Biochemist: The target is an Asp23/Gls24 family envelope stress response protein from Micromonospora.

Target sequence: MTGTLQRRGTSAQDRPVAPARPWTEEWLARLAADAARLTPAVSGPTAAVRVAGQAARIDLDLAVNYGTHLPTLAAAVRRRVTARIEAHTGLTVESVTVTVVDMLLPADPPTAGGDRPRGGGIPAAGG

Starting antibody Fv, numbered sequentially along each chain: VH: QVQLVQSGAEVKKPGASVKVSCKGSGYTFFHRVLHWVRQAPGQRLEWIGEIVAALGETKYNQKFKGRVTLTVDISASTAYMELSSLRSEDTAVYYCARYPYLSPNPEEIWGQGTLVTVSS VL: DVVMTQSPLSLPVTPGEPASISCRSSQSLDDIDGGTVLNWYLQKPGQSPQLLIYGVSNRFSGVPDRFSGSGSGTDFTLKISRVEAEDVGVYYCMQLSLGSSTFGQGTKVEIK

Co-folded model of the target and the binder:
């Protein structure tokens, strides 16, 4: 991201400066991931964002709690991510593709029964 | 064509609350972040907070945390700012605004302002 | 919190002459979350603020080309190449980050 102008003083060759883009695709990816994290049952979101013109395409990877109804979750995540990106940037979000990369079990209480369900931990995030 | 029209001036006593309204024209008004800003007499503009109208999600200047609440009534196309436990220092003109976006084609719209006077 | 400091706070001008207003941030705006915006506003007496410059150097629609903005890092400048009588009022710089905005103290520009 650049907010810097190139200036040549008062000469007749001063060039017009194209509007600075104060955001980068990496910054947009952070905004998208943060928005996704606000959705209940979502863990470890990572995003990639590509911008062409005034349009954005967003790919999200995330983990969800076991038993989550995935179509409902994905719709909520897409709605929140779309709304936040568009509200802060004025871009049009063409797509939000949600990929569930893990399903997490709830942690057992320390004194709960002897047998453990499948152990829970979020795998290392993929990019 | 989008306009922000605010409620009229208010006079309040210390300790009271005030609720300022900001009515937007056009349904796309709430597809953006709405900010609230105030200006005490002779002082700088001061940001109060923002609301993502489509989600009802807010962030506040820490100075006002606990005293300010931002809300939206989507069906009425109206945003509200409520400030409680008023003090004389809260005397100011209060604005709702849609700032320029971080985009190549920014829009900017401010309400006309609402004077809130807090006097003993 | 990012503090924006303007100088001068008062700027008497003669119509036809240039004017320059400085704005300094307490932190580099290049380093804040990406996407930080530095804007300039004019507030005429009794009016809401009007945007002049967004994103450091871009003139907003309808703003005359006598207004220009420049800067980077912590130091930013608004210039008016030839002041006109209608340019009187208070000028503010403003930084806009996600979930935060901060204005400078204002610079009052008035005709001598």

All structures and binding effects here are computed and would need confirming by experiment.

Does heavy-chain Val52Asp with Leu102Asp push affinity up or down?

Structural biologist: Val52 grazes target Arg84, Ala87 and His88. Leu102 rests against target Pro22 and Trp27, its backbone hydrogen-bonding to Trp23 and His88. Predicted affinity goes far down. No reliable pose emerges, though burying two charges is probably costly.

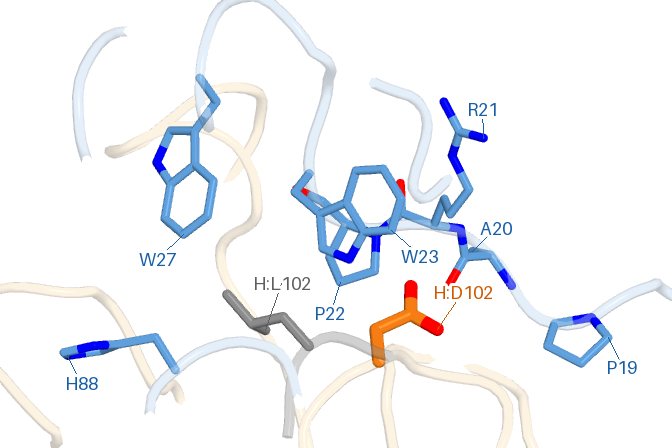
Heavy-chain Leu102Asp is overlaid on the earlier pose, with the old side chain gray, the new one orange, and target residues including Pro22 and Trp27 blue. These views use one predicted model apiece and draw its polar contacts as dashes; the text counts only contacts that most of the models share.

Biochemist: Evaluate heavy-chain Val52Leu with Leu55Glu: better binder, worse or equivalent?

Structural biologist: Val52 makes only glancing contacts, while Leu55 lies against target Arg80 and Ala83. A much worse binder is predicted. The design has no dependable pose; crowding at 52 or lost hydrophobic contact at 55 could be responsible.

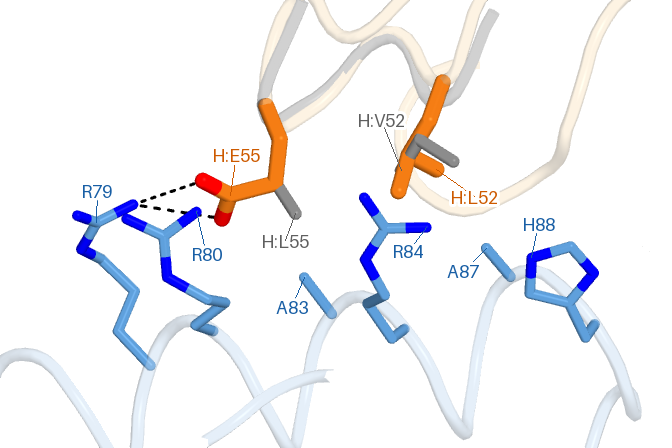
Heavy-chain Val52Leu and Leu55Glu appear with target Arg80, Ala83 and Arg84.

Biochemist: How does light-chain Asn58Ile alter the interaction?

Structural biologist: Asn58, in CDR-L2, brushes target Pro19 and Ala20. Modelled binding is essentially unaltered. Isoleucine settles against Ala20, apparently too small a gain to matter, so the starting design remains the current lead.

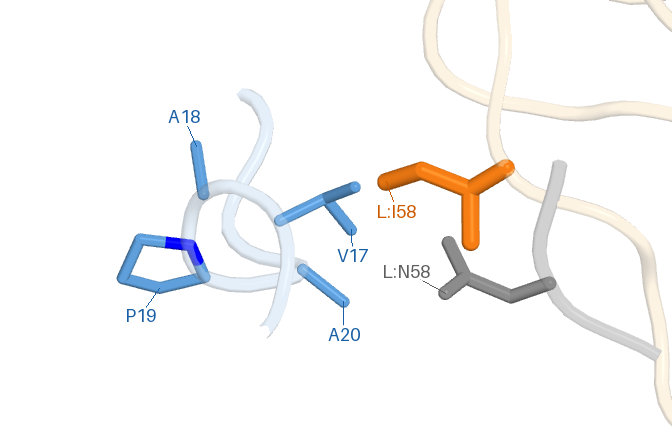
Light-chain Asn58Ile is shown beside target Pro19 and Ala20.

Biochemist: Would heavy-chain Tyr101Phe with light-chain Val56Leu move affinity up or down?

Structural biologist: Tyr101 just reaches target His88, and Val56 has no lasting contact. Neither direction, the predictions suggest. Phenylalanine packs against His88 and the leucine stays unengaged, so the tyrosine hydroxyl seems dispensable.

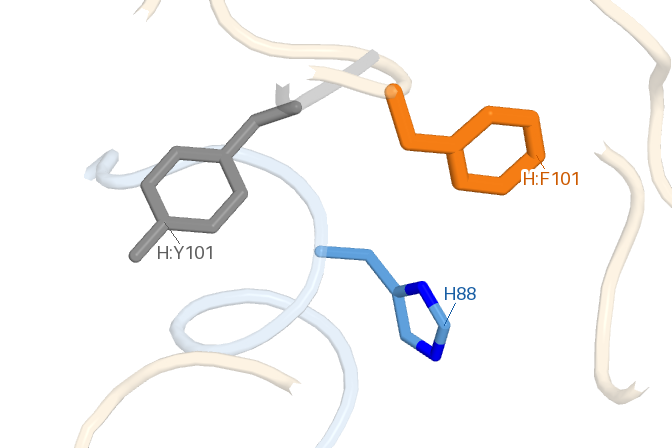
Heavy-chain Tyr101Phe is drawn with target His88.

Biochemist: Is heavy-chain Pro100Ile better, worse or equivalent?

Structural biologist: Pro100, in CDR-H3, has no consistent contact with the target. The prediction is a better binder, and this becomes the current lead. Isoleucine reaches target Thr89, and heavy-chain Leu55 adds contact with target Arg84. The branched side chain probably fills space that proline leaves empty, and removing the ring may also relax the loop.

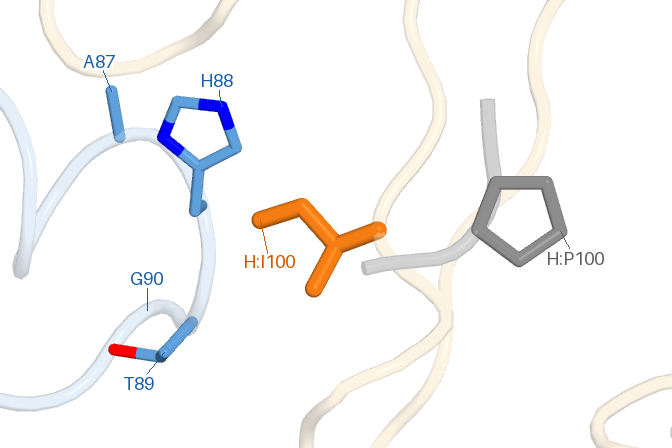
Heavy-chain Pro100Ile appears near target His88 and Thr89.

Biochemist: State how heavy-chain Leu55Thr with Glu57Tyr alters the interaction.

Structural biologist: In CDR-H2, Leu55 lies across target Arg80, Ala83 and Arg84, and Glu57 forms salt bridges with both arginines. The computed interaction is greatly diminished, with no trustworthy pose. Threonine offers less nonpolar surface and tyrosine lacks the charge, so either could loosen the hold on this helix.

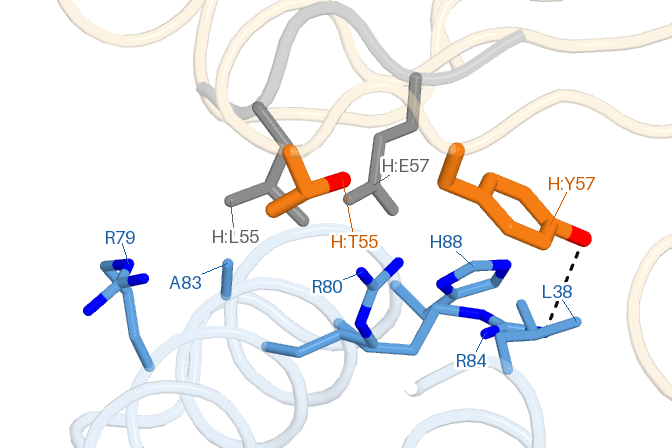
Heavy-chain Leu55Thr and Glu57Tyr are shown with target Arg80, Ala83 and Arg84.

Biochemist: I'd welcome your opinion on heavy-chain Leu102Ile with light-chain Asp33Tyr: affinity up or down?

Structural biologist: Leu102 contacts target Pro22, Trp23 and Trp27, and Asp33 leans on target Arg30. Neither direction is predicted. Isoleucine meets target Trp23 and Trp27, and tyrosine meets Glu26 and Trp27, which looks like an even trade. The current lead stays.

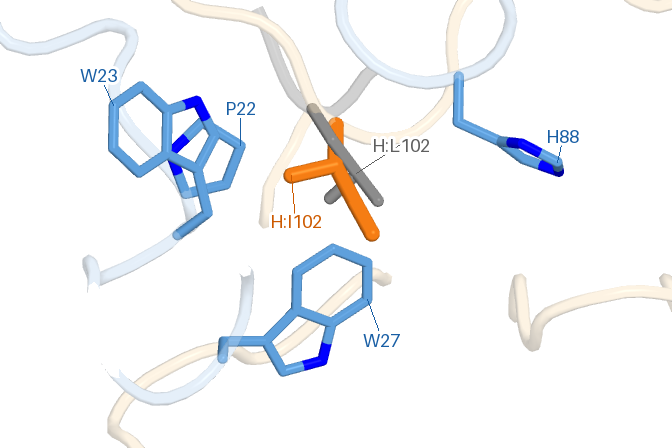
Heavy-chain Leu102Ile is drawn with target Pro22, Trp23 and Trp27.

Biochemist: Evaluate heavy-chain His31Lys with Val33Ile: better, worse or equivalent?

Structural biologist: In CDR-H1, His31 skims target Glu86 and Ala87, while Val33 sits against Ala87 and His88. A better binder is expected, and both substitutions join the current lead. Their partners stay the same, though the pose shifts and heavy-chain Ser103 loses its hydrogen bond to the target Thr89 backbone. Isoleucine may fit more snugly, or lysine may attract Glu86; the contacts don't settle it.

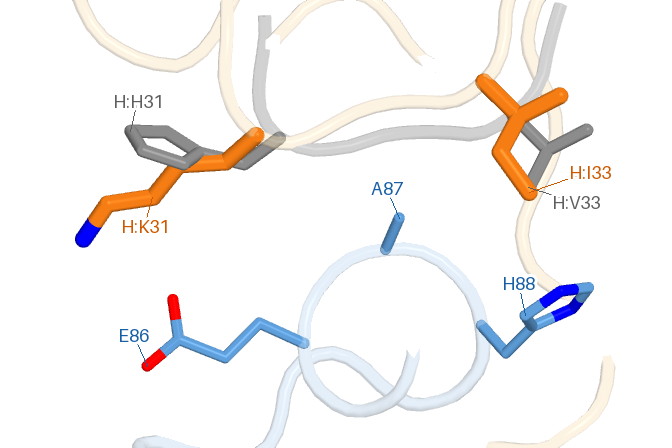
Heavy-chain His31Lys and Val33Ile appear with target Glu86, Ala87 and His88.

Biochemist: What do heavy-chain Ile100Ser and Leu102Ser do to the interaction?

Structural biologist: Ile100 presses on target Thr89; Leu102 contacts target Trp27 and bonds through its backbone to Trp23. The predicted interaction is sharply diminished. In a shifted pose, Ser100 only grazes target His88 and Thr89, while Ser102 touches Thr89 and hydrogen-bonds to its backbone. That bond apparently cannot replace the lost hydrophobic packing.

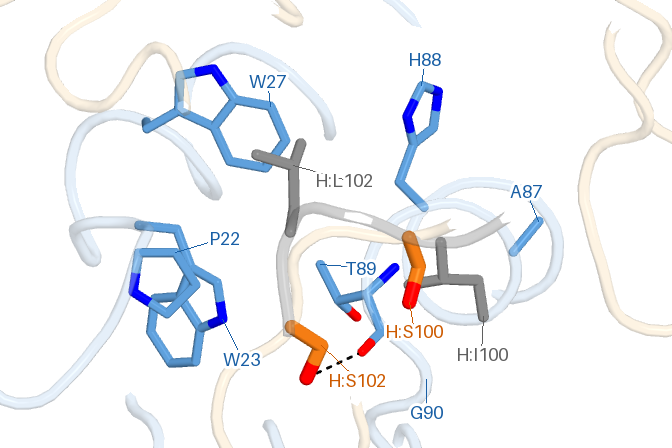
Heavy-chain Ile100Ser and Leu102Ser are shown with target Trp27, His88 and Thr89.

Biochemist: Does heavy-chain Leu102Ala with light-chain Ile32Pro raise or lower affinity?

Structural biologist: Leu102 engages target Trp23 and Trp27, and Ile32 brushes target Arg30. Computed affinity hardly moves, so neither is kept. Alanine makes faint contacts and proline no steady ones, but the pose shifts and light-chain Asp33 picks up target Thr24, Glu26 and Trp27, perhaps compensating.

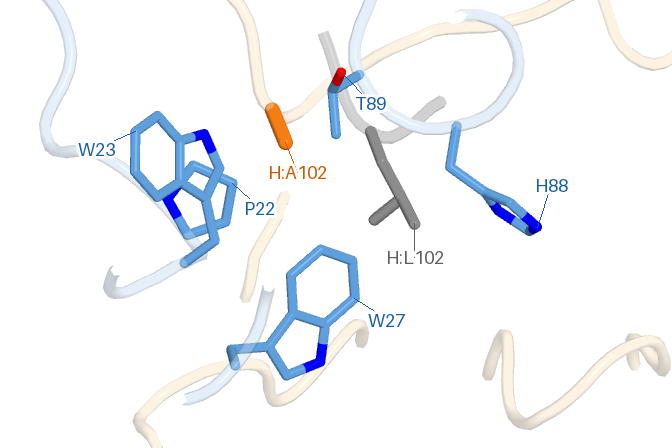
Heavy-chain Leu102Ala appears among target Pro22, Trp23 and Trp27.

Biochemist: Better, worse or equivalent for heavy-chain Leu102Tyr with Pro104Glu?

Structural biologist: Leu102 has those same tryptophan contacts, and Pro104 scarcely reaches target Pro22. This is a better predicted binder and becomes the current lead. The pose adjusts, tyrosine nestles against target Trp27, His88 and Thr89, and glutamate forms a salt bridge with target Arg21. Heavy-chain Ser103 also regains its bond to Thr89. Aromatic packing and charge pairing may both contribute.

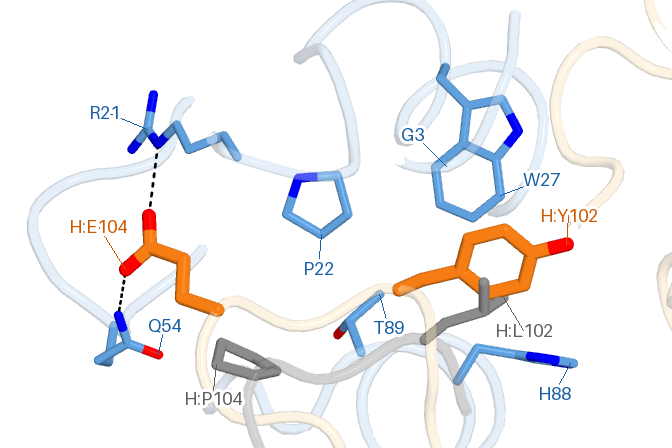
Heavy-chain Leu102Tyr and Pro104Glu are drawn with target Arg21, Trp27, His88 and Thr89.

Biochemist: How does heavy-chain Leu55Glu with Glu104Arg change the interaction?

Structural biologist: Leu55 now spans target Arg79, Arg80, Ala83 and Arg84, and Glu104 pairs with target Arg21. The modelled interaction is greatly diminished. Glu55 keeps only Ala83, and Arg104 puts a positive charge beside Arg21. The shifted pose gains a salt bridge from heavy-chain Glu50 to target Arg84, but lost packing and repulsion probably outweigh it.

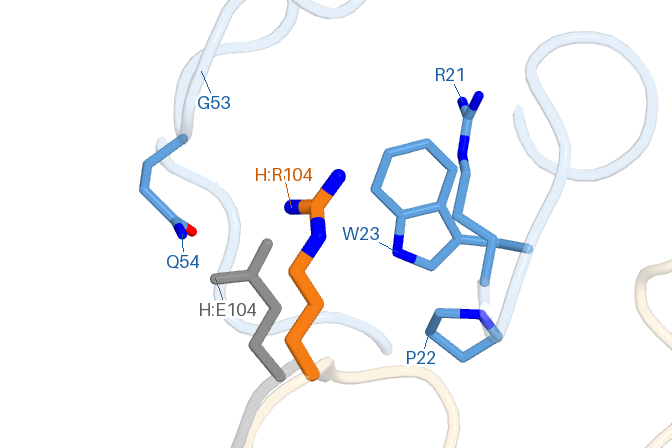
Heavy-chain Glu104Arg is shown near target Arg21 and Pro22.

Biochemist: Which way does heavy-chain Leu55Asp with light-chain Gly34Ser push affinity?

Structural biologist: Leu55 covers that same helical patch, and the Gly34 backbone hydrogen-bonds to target Trp27. Far down, by prediction. Aspartate forms salt bridges with target Arg80 and Arg84, but the pose moves, heavy-chain Glu57 loses Arg84, and Ser34 only skims Trp27. Arginine has a nonpolar stem, which leucine may suit better, though the serine could share the blame.

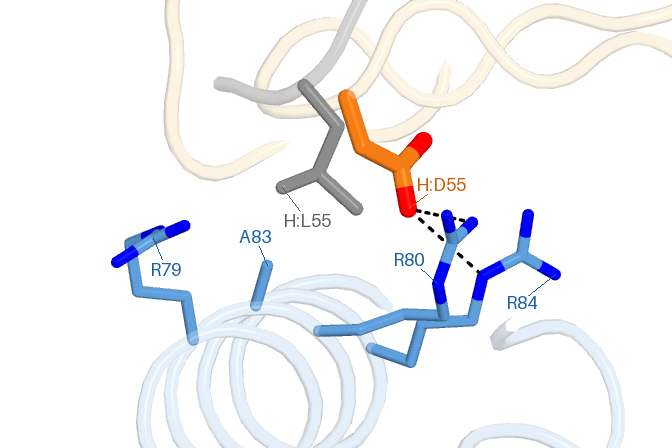
Heavy-chain Leu55Asp appears with target Arg79, Arg80, Ala83 and Arg84.

Biochemist: Evaluate heavy-chain Val52Glu alone: better, worse or equivalent?

Structural biologist: Val52 lightly touches target Arg84. A far worse binder is predicted. Glutamate gains a salt bridge with Arg84 and contact with target Ala87, but the pose shifts: heavy-chain Ala54 and Leu55 lose target Arg79, and heavy-chain Tyr102 loses target His88. A longer, charged side chain here seems to unseat other contacts.

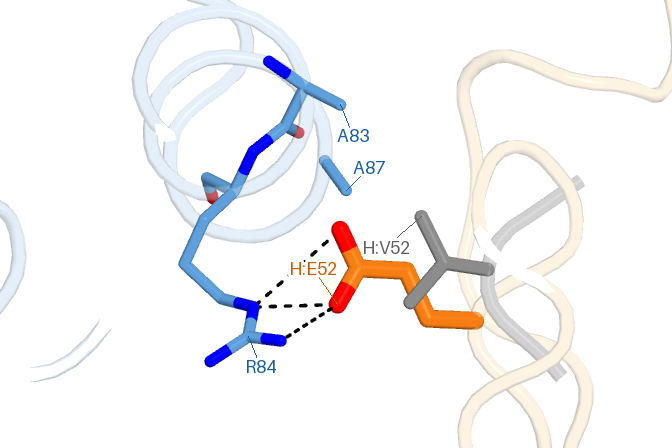
Heavy-chain Val52Glu is drawn beside target Ala83, Arg84 and Ala87.

Biochemist: State how heavy-chain Glu57Gln with Tyr102Asn affects the interaction.

Structural biologist: Glu57 pairs with target Arg80 and Arg84, and Tyr102 lies against target Trp27, His88 and Thr89. The computed interaction is severely diminished, and no convincing pose remains. Removing both a charge and an aromatic ring plausibly weakens two separate anchors.

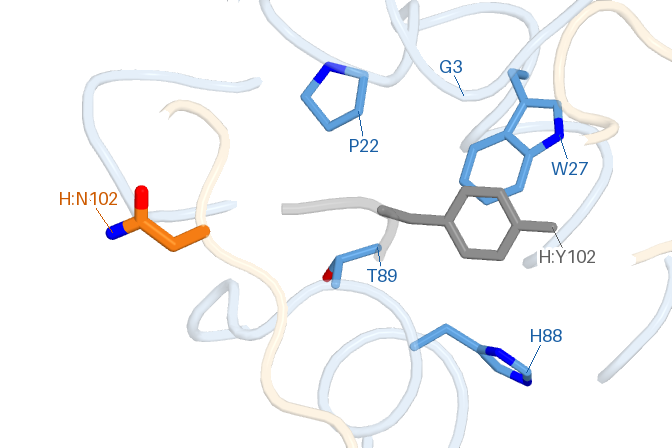
Heavy-chain Tyr102Asn is overlaid on the earlier pose with target Trp27, His88 and Thr89.

Biochemist: Does light-chain Asn58Trp send affinity up or down?

Structural biologist: Asn58 grazes target Pro19. Neither direction, it seems from the predictions. Tryptophan reaches target Gln6 and Pro19, while heavy-chain Tyr102 loses target Thr89. As with isoleucine here, extra peripheral contact appears to add little, and the current lead stands.

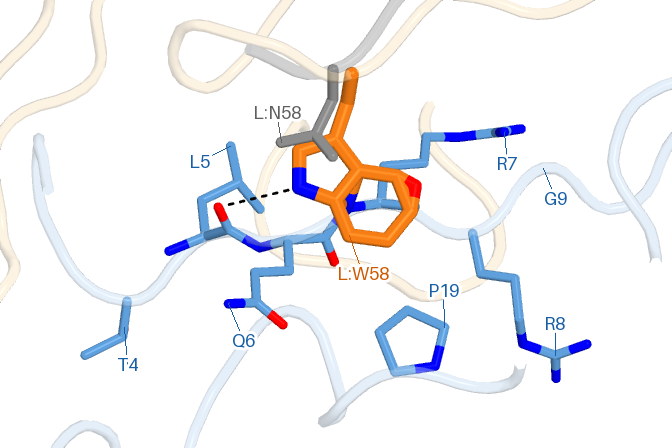
Light-chain Asn58Trp appears with target Gln6 and Pro19.

Biochemist: Is heavy-chain Arg32Trp with light-chain Leu98Phe better, worse or equivalent?

Structural biologist: Arg32 brushes target Ala87, and Leu98, in CDR-L3, sits against target Leu31 and His88. A worse binder is expected. Tryptophan still only brushes Ala87, phenylalanine keeps just Leu31, and the shifted pose breaks the bond from heavy-chain Ser103 to target Thr89. The phenyl ring may fit poorly, but neither substitution is tested alone.

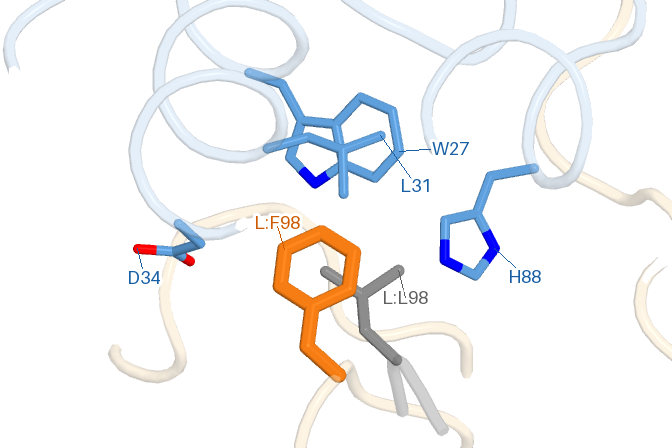
Light-chain Leu98Phe is shown with target Trp27, Leu31 and His88.

Biochemist: Which design ranks highest overall?

Structural biologist: The one carrying heavy-chain His31Lys, Val33Ile, Pro100Ile, Leu102Tyr and Pro104Glu. It is predicted to bind far better than the starting design, with moderate confidence in its interface.

Its sequence is: VH: QVQLVQSGAEVKKPGASVKVSCKGSGYTFFKRILHWVRQAPGQRLEWIGEIVAALGETKYNQKFKGRVTLTVDISASTAYMELSSLRSEDTAVYYCARYIYYSENPEEIWGQGTLVTVSS VL: DVVMTQSPLSLPVTPGEPASISCRSSQSLDDIDGGTVLNWYLQKPGQSPQLLIYGVSNRFSGVPDRFSGSGSGTDFTLKISRVEAEDVGVYYCMQLSLGSSTFGQGTKVEIK

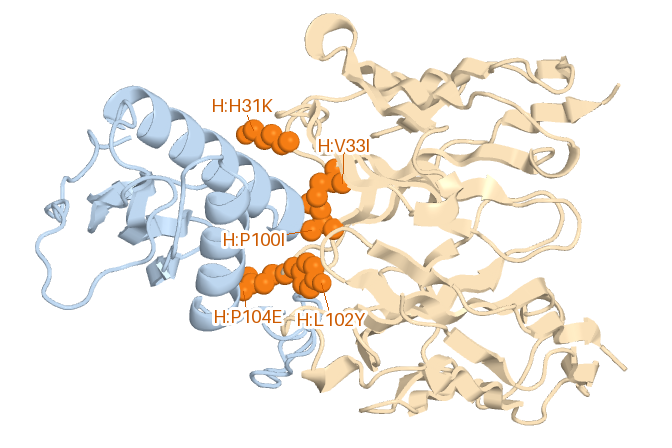
The whole complex shows the target in pale blue and the binder in pale orange, with side chains that differ from the start as orange spheres.

Biochemist: What does this target want from a binder?

Structural biologist: The predictions favor hydrophobic packing flanked by well-placed acids. On the heavy chain, that means leucine at 55 across the target's arginine-rich helix, glutamate at 57 for target Arg80 and Arg84, and glutamate at 104 for target Arg21. Branched nonpolar residues at heavy-chain 33 and 100 cover target Ala87 to Thr89. Tyrosine at heavy-chain 102 links target Trp27 with His88 and Thr89, although smaller nonpolar residues seem tolerated. Of the retained substitutions, only Pro100Ile shows its predicted benefit in isolation.

They also favor keeping light-chain Gly34 and Leu98, a compact valine at heavy-chain 52, and the hydrogen bonds from heavy-chain Ala54 and Ser103 to target Arg79 and Thr89. They disfavor glutamate at heavy-chain 52 and, judging from paired substitutions, polar residues at 55, loss of the acid at 57, small polar residues at 100 and 102, and a positive charge at 104. A new salt bridge is not expected to help if it displaces the packing around it.